# Antibody variants against the ribonuclease P protein component

Our target is the ribonuclease P protein component of Alkaliphilus oremlandii: MKAINRLRKNEDFRKVYKKRKSMANKLLIIYILENGYNFNRVGFTVSKKVGKSVIRSRVKRLLNESYRLNNEKVKQGYDIIFVARNTCVDASYKEIESAILHLLKKMNLINSAV

Our starting Fv has a heavy chain (HC) and a light chain (LC), each numbered sequentially: VH: QVQLQQSGPRLVRPSQTLSLTCAISGDSITTKGAVWSWIRQSPSRGLEWLGRTAQLSSWINDYAVSVKSRITVNPDTSRNQFTLQLNSVTPEDTALYYCARMPGGTTYNEIAFHYWGQGTLVTVSS VL: QSALTQPASVSGSPGQSITISCTGTSSDIGGSDFVSWYQQHPDKAPKVLLYEVSKRPSGVSSRFSGSKSGNTASLTISGLQAEDQADYHCSSLADDLRWVFGGGTKLTVL

Here is the predicted structure of the unmutated complex.
């Protein structure tokens, strides 16, 4: 399974946030911006409000793994940020995966024919 | 077969605008996710990426930092071509200019410049 | 002042293997999955040999192979042939989504 490309620089995160194309559900907020290539770059933000370092690391790992395993279903060409909300503290992998897919579908980023 | 055919002047005076055209055959400039780029080559600087245009839901442009203030890359969908405009040229802009294509797609992508034009040697001198 | 550093020249005899290095910063190449290599014969446009570090397009000989470790990518040509005499360029998609190139390597086949 291929590793995903990550957003790394604060300026790249800032560009995506500035565009403000976003959607939320109970667990997550998604932000997107077209990058003009044919691949996605993904960033994950887990604020200190979610919990202590161990909890934040777990949530970030679950987000990353969930997106990575589903990347093949996702339309390409976007810089994407997922922001974990406080409700992610006790979320299971299955709940996080469902939340990611729900937001991707609502943003019209799921490939329907593939 | 995708082919890229370049045209434009070979001599440009300092301070003027360098304009080149890349005509596309065997593909459409609007192919989703395809990336259309300009790259130049000089003995002193080697290959240098200048900028790109690509269409997803809208046209996305991006330019090398070194030329960002002077460059424009424009798609022309009616003629199936794209252009380079480089303003305020100096002798340091003398180079062999190439247009290049990176393939598009939605599932598997070959991220590299697989198609190149023939090259246009542009000299900037008075 | 290319963003990526390559040796200016390398040489080898027919049948030998040679390796060309391409080194940059973590932002320019270390973090990139999109490293490509191009062969350029005199008076010709570059031709892609490898993309995504080690993948070969259709029609490119298996004698060409690629790898990356840390901030250095490598092109290896095995079973060197006279027609391999050319310039070789590495390129990477940097973290800011801008392409950077190496300075190029002239390969001489003796």
């Amino acid at each position: 399974m291929k590793a995903i490309n990550r957003l790394r620089k604060n300026e790249d995160f800032r560009k995506v946030y500035k565009k403000r194309k976003s959607m939320a559900n109970k667990l997550l907020i998604i932000y997107i911006l077209e990058n003009g290539y044919n691949f996605n770059r993904v960033g994950f933000t887990v604020s200190k409000k979610v919990g202590k370092s161990v909890i934040r690391s777990r949530v970030k790992r679950l987000l990353n793994e969930s997106y990575r395993l589903n990347n093949e279903k996702v339309k390409q060409g976007y810089d994407i940020i997922f922001v974990a909300r406080n409700t992610c503290v006790d979320a299971s992998y299955k709940e996080i995966e469902s939340a990611i897919l729900h937001l991707l579908k609502k943003m019209n980023l799921i490939n329907s024919a593939v | 077969q995708v082919q890229l055919q370049q045209s434009g002047p070979r001599l440009v005076r300092p301070s003027q605008t360098l304009s080149l055209t890349c005509a596309i055959s065997g593909d459409s400039i609007t192919t989703k996710g395809a990336v259309w780029s300009w790259i130049r080559q000089s003995p002193s600087r080697g290959l240098e990426w200048l900028g790109r245009t690509a269409q997803l839901s809208s046209w996305i442009n991006d330019y090398a930092v070194s030329v960002k203030s002077r460059i424009t890359v424009n798609p022309d969908t009616s003629r199936n071509q794209f252009t380079l405009q480089l303003n305020s040229v100096t002798p340091e802009d003398t180079a062999l200019y190439y247009c290049a294509r990176m393939p598009g797609g939605t599932t598997y992508n070959e991220i590299a410049f697989h198609y190149w034009g023939q090259g246009t040697l542009v000299t900037v001198s008075s | 002042q290319s963003a990526l550093t390559q040796p200016a020249s390398v040489s080898g005899s027919p049948g030998q293997s040679i390796t060309i290095s391409c080194t940059g910063t973590s932002s320019d190449i270390g973090g990139s999955d999109f490293v490509s290599w191009y062969q350029q014969h005199p008076d010709k446009a570059p031709k892609v040999l490898l993309y995504e570090v080690s993948k070969r397009p259709s029609g490119v000989s298996s004698r060409f192979s690629g790898s990356k470790s840390g901030n250095t990518a490598s092109l290896t040509i095995s079973g060197l042939q006279a027609e391999d005499q050319a310039d070789y360029h590495c390129s990477s998609l940097a973290d800011d989504l801008r392409w950077v190139f190496g300075g190029g390597t002239k390969l001489t086949v003796l």

Every structure and every change in binding that follows is computed, not measured.

## Variant 1

We begin with aspartate in place of HC Thr106 and threonine in place of LC Ser32. The predicted affinity exceeds that of the starting design. Neither position has a steady target contact before or after, so the contacts offer no explanation. This variant becomes the template, the best design so far, on which we build.

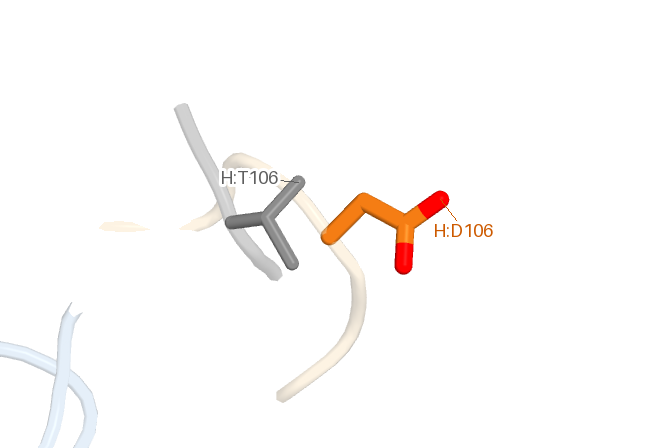
Aspartate (orange) replaces HC Thr106 (gray), with no target residue (blue in later views) near enough to draw. Dashes in these pictures mark polar contacts in a single prediction; some don't hold up in repeat predictions, and the text doesn't count them.

## Variant 2

With asparagine in place of HC Ser58 and leucine in place of HC Pro103, the modelled association deteriorates sharply. In the template, the serine only grazes target Glu34, while the proline's backbone hydrogen-bonds to target Asn38. The variant cannot be placed reliably on the target. Losing proline may loosen CDR-H3, though we cannot separate the two replacements.

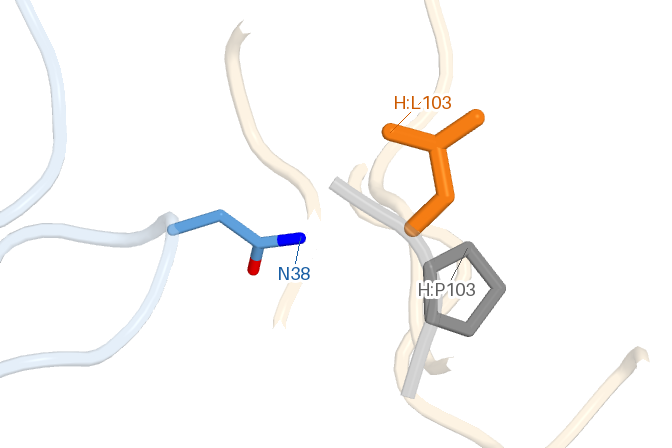
Leucine replaces HC Pro103 beside target Asn38.

## Variant 3

Next come asparagine in place of HC Leu56 and aspartate in place of HC Ile60: predicted binding worsens greatly. These CDR-H2 residues lie against the target, the leucine on Glu34 and Gly77, the isoleucine on Gly36. No trustworthy complex emerges afterward. Glycines expose a flat stretch of backbone, which polar side chains may cover less well.

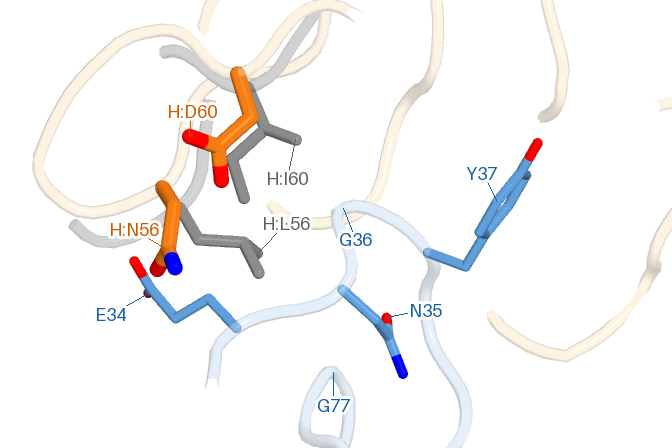
Asparagine and aspartate replace HC Leu56 and Ile60, overlaid on the template's pose near target Glu34, Gly36 and Gly77.

## Variant 4

Putting glutamine in place of LC Lys55 and glutamate in place of LC Leu97 is predicted to hurt badly. The lysine sits near target Lys2, so removing its charge might relieve repulsion. But the leucine nestles among target Asn35, Tyr37, Phe39 and Arg41, with a backbone hydrogen bond to Tyr37. The new binding mode is uncertain; plausibly, burying a carboxylate beside aromatic rings costs too much.

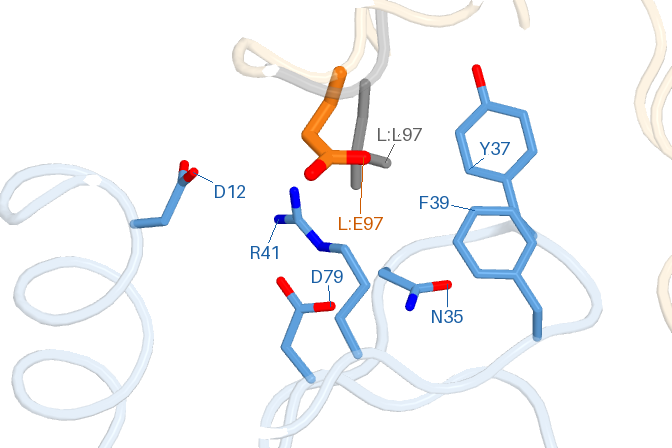
Glutamate replaces LC Leu97, overlaid on the template's pose near target Asn35, Tyr37, Phe39 and Arg41.

## Variant 5

Now take leucine in place of HC Arg52, glycine in place of HC Ala54, aspartate in place of HC Ser57 and isoleucine in place of LC Asp95. Under these replacements, the interface is expected to become far weaker.

Consider what is at stake. HC Arg52 hydrogen-bonds to target Tyr37 and the backbone of Asn35 and Gly36. HC Ala54 rests on target Gly36, and HC Ser57 hydrogen-bonds to target Glu34. LC Asp95 makes a salt bridge with target Lys9. Much of this polar pairing probably goes, but we have no dependable structure to check.

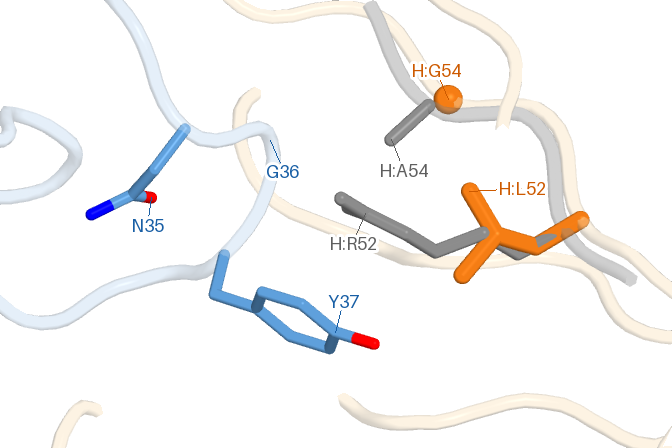
Leucine and glycine replace HC Arg52 and Ala54, overlaid on the template's pose near target Asn35, Gly36 and Tyr37.

## Variant 6

Here we have lysine in place of HC Ser57, tyrosine in place of HC Ser58, valine in place of HC Met102 and glutamine in place of LC Asp95. The computed affinity trails the template's by a wide margin. Both serines face target Glu34, the methionine leans on target Tyr37, and the aspartate pairs with target Lys9. The new contacts are unresolved, but crowding in CDR-H2 or a lost salt bridge could contribute.

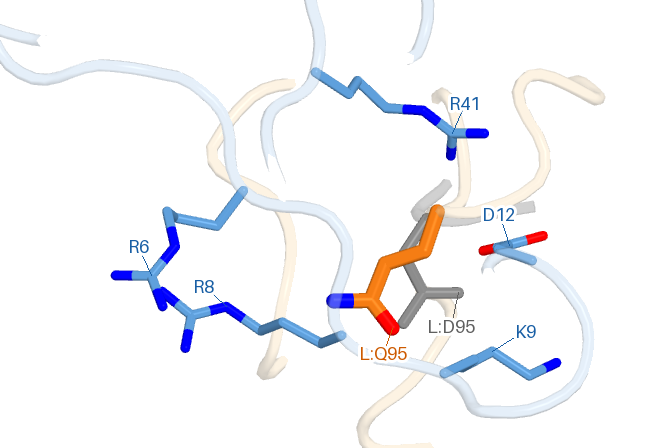
Glutamine replaces LC Asp95 near target Arg8, Lys9 and Arg41.

## Variant 7

With asparagine in place of HC Arg52 and isoleucine in place of HC Pro103, the predicted association falls off steeply, leaving no convincing arrangement of the complex. Asparagine can donate hydrogen bonds, but may lack arginine's reach to target Asn35, Gly36 and Tyr37. The proline, whose backbone bonds to target Asn38, is also gone again, so either loss could be responsible.

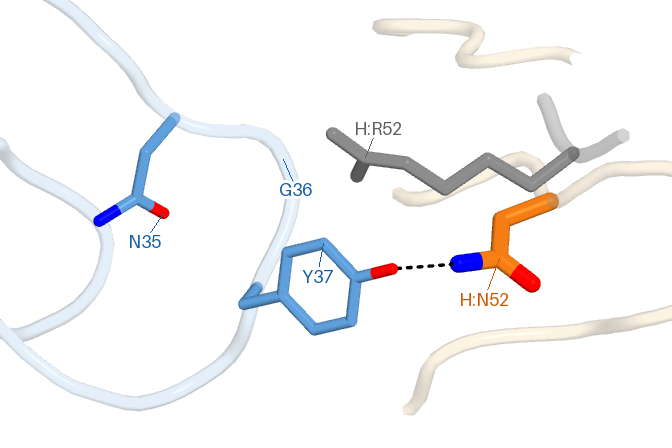
Asparagine replaces HC Arg52 beside target Asn35, Gly36 and Tyr37.

## Variant 8

We turn to phenylalanine in place of HC Gly33 and serine in place of HC Tyr108: predicted binding improves. Where glycine merely brushes target Asn38, the new CDR-H1 ring lies against Tyr37, Asn38 and Gln76. The tyrosine bonds to target Asn38 through its backbone, whereas the serine both hydrogen-bonds to that residue and sits against it.

There is a price: HC Arg52 loses its hydrogen bond to target Tyr37, and HC Ala54 and Ile60 come away from target Gly36. The added packing presumably outweighs this. Both replacements enter the template.

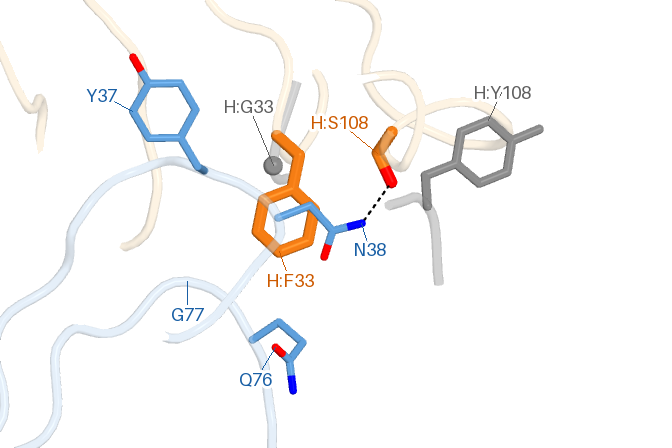
Phenylalanine and serine replace HC Gly33 and Tyr108 near target Tyr37, Asn38 and Gln76.

## Variant 9

Leucine in place of LC Phe34, together with lysine in place of LC Asp96, seems to hurt modelled binding severely. The phenylalanine meets target Phe39, and the aspartate lightly touches target Asp12 and Arg41. With the variant's position in doubt, we can only infer that leucine fits less well than a ring, or that lysine is unwelcome near that arginine.

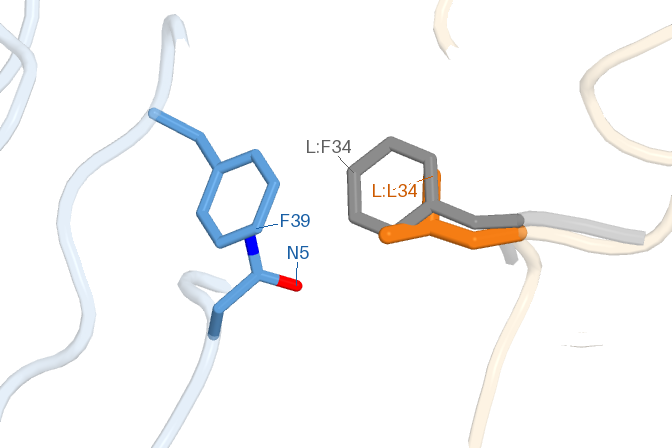
Leucine replaces LC Phe34, overlaid on the template's pose near target Asn5 and Phe39.

## Variant 10

With phenylalanine in place of HC Ser108 and leucine in place of HC Asn109, the interface is predicted to become much weaker. The serine hydrogen-bonds to target Asn38, and the asparagine just reaches it. No clear binding mode remains. Two bulky hydrophobic neighbours may be a poor match for that small polar amide.

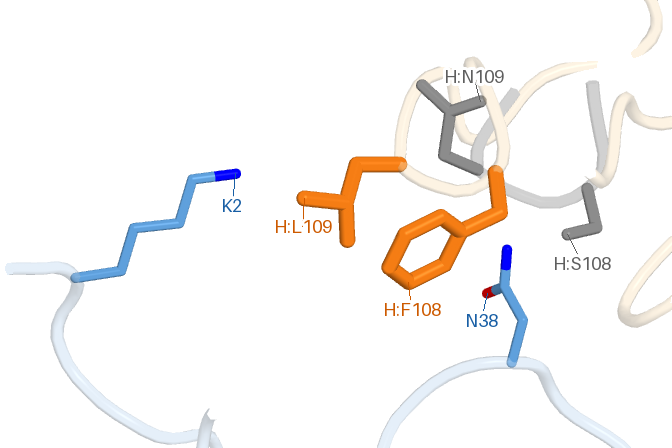
Phenylalanine and leucine replace HC Ser108 and Asn109 near target Lys2 and Asn38.

## Variant 11

Now consider isoleucine in place of HC Met102, valine in place of HC Ser108, lysine in place of HC Asn109 and lysine in place of LC Arg98. The predicted affinity exceeds that of the template.

Follow target Asn38. HC Val108 and Gly105 now hydrogen-bond to it through their backbones, and HC Lys109 lies along it, so the serine hydroxyl appears dispensable. HC Ile60 also returns to target Gly36. Against that, HC Ile102 scarcely reaches target Tyr37, HC Arg52 loses its bond to target Gly36, and LC Lys98 approaches the like charge of target Lys15. A better-seated CDR-H3 may explain the gain, though no replacement is tested alone. All four join the template.

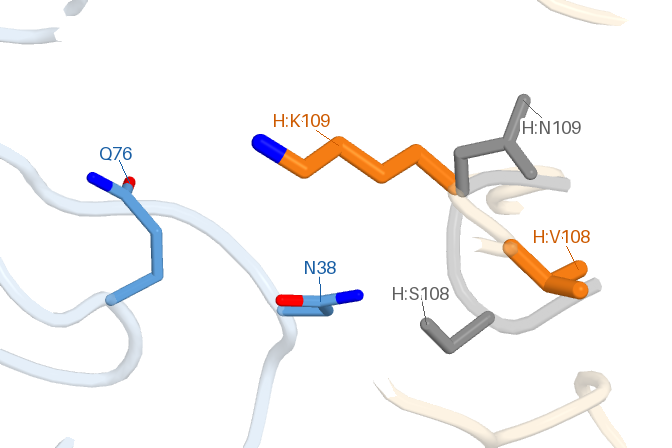
Valine and lysine replace HC Ser108 and Asn109 near target Asn38 and Gln76.

## Variant 12

With valine in place of HC Ser58, arginine in place of HC Asp106, phenylalanine in place of LC Leu97 and tyrosine in place of LC Trp99, the computed association deteriorates greatly. The two HC positions have marginal contacts at most, and phenylalanine keeps the leucine's partners. Tyrosine, however, loses the tryptophan's hydrogen bond to target Tyr37. Packing also disappears between HC Leu56 and target Gly36, and between LC Asp95 and target Lys9. The missing bond and the added bulk at LC 97 are both plausible causes.

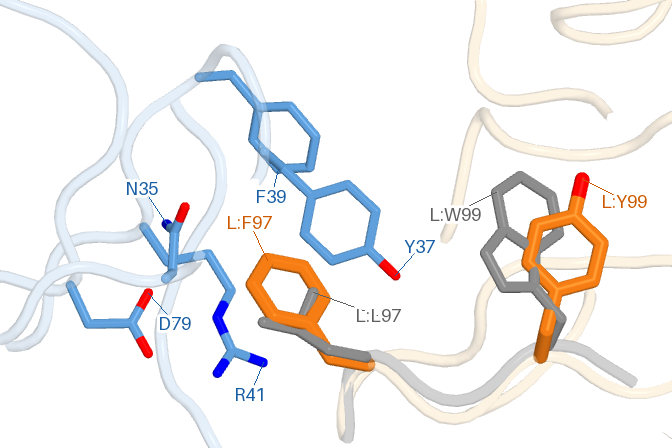
Phenylalanine and tyrosine replace LC Leu97 and Trp99 near target Asn35, Tyr37, Phe39 and Arg41.

## Variant 13

Our attention moves to glycine in place of HC Lys109 and asparagine in place of LC Thr32: predicted binding worsens. Glycine trades the lysine's packing on target Asn38 for a backbone hydrogen bond, while HC Gly105 and Val108 lose theirs, perhaps because the loop grows more flexible. LC Asn32 grazes target Asn5 and LC Asp95 gains a salt bridge with target Arg8, apparently without compensating.

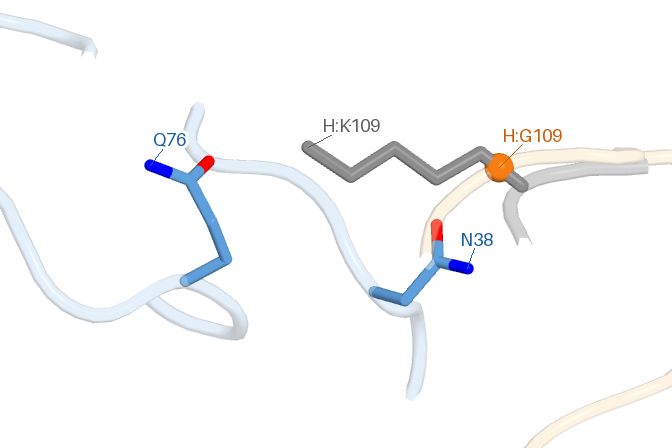
Glycine replaces HC Lys109 near target Asn38 and Gln76.

## Variant 14

Arginine in place of LC Gly31, with valine in place of LC Leu93, is predicted to hurt binding. The glycine hardly touches target Arg8, whereas arginine presses a like charge against it. The leucine reaches target Tyr37 and Phe39, whereas the shorter valine makes no steady contact. Repulsion and lost packing may both matter, and the template stays.

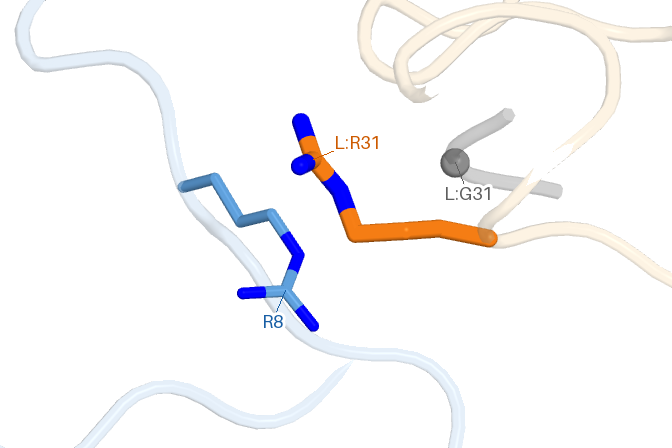
Arginine replaces LC Gly31 beside target Arg8.

## What the predictions favor

The best design is variant 11, with far better predicted binding than the start and a moderately confident interface. It carries HC Phe33, Ile102, Asp106, Val108 and Lys109, plus LC Thr32 and Lys98.

Here is its sequence: VH: QVQLQQSGPRLVRPSQTLSLTCAISGDSITTKFAVWSWIRQSPSRGLEWLGRTAQLSSWINDYAVSVKSRITVNPDTSRNQFTLQLNSVTPEDTALYYCARIPGGDTVKEIAFHYWGQGTLVTVSS VL: QSALTQPASVSGSPGQSITISCTGTSSDIGGTDFVSWYQQHPDKAPKVLLYEVSKRPSGVSSRFSGSKSGNTASLTISGLQAEDQADYHCSSLADDLKWVFGGGTKLTVL

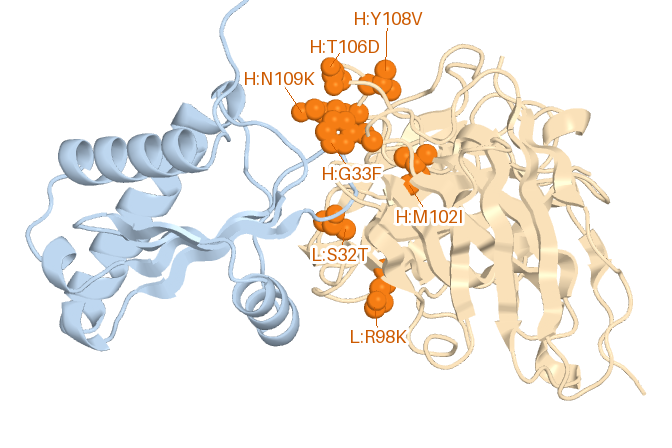
The final complex shows the target in pale blue, the binder in pale orange and the side chains that differ from the start as orange spheres.

So what does this target want? Remembering that the replacements come in groups, we can say that the predictions favor enclosing its stretch from Glu34 to Phe39. Around target Tyr37 and Phe39, that means aromatic rings at HC 33 and LC 34, leucines at LC 93 and 97, and a hydrogen-bonding tryptophan at LC 99. Along target Glu34 to Gly36, it means arginine at HC 52, serine at HC 57 and aliphatic side chains at HC 56 and 60. Target Asn38 suits backbone hydrogen bonds from a loop carrying HC Pro103, Val108 and Lys109, and the basic patch at target Arg8 and Lys9 suits LC Asp95.

The predictions disfavor variants that put charge into the aliphatic contacts, bring arginine against target Arg8, shorten HC Arg52 or LC Leu93, pair bulky hydrophobic residues at HC 108 and 109, or place glycine at HC 109.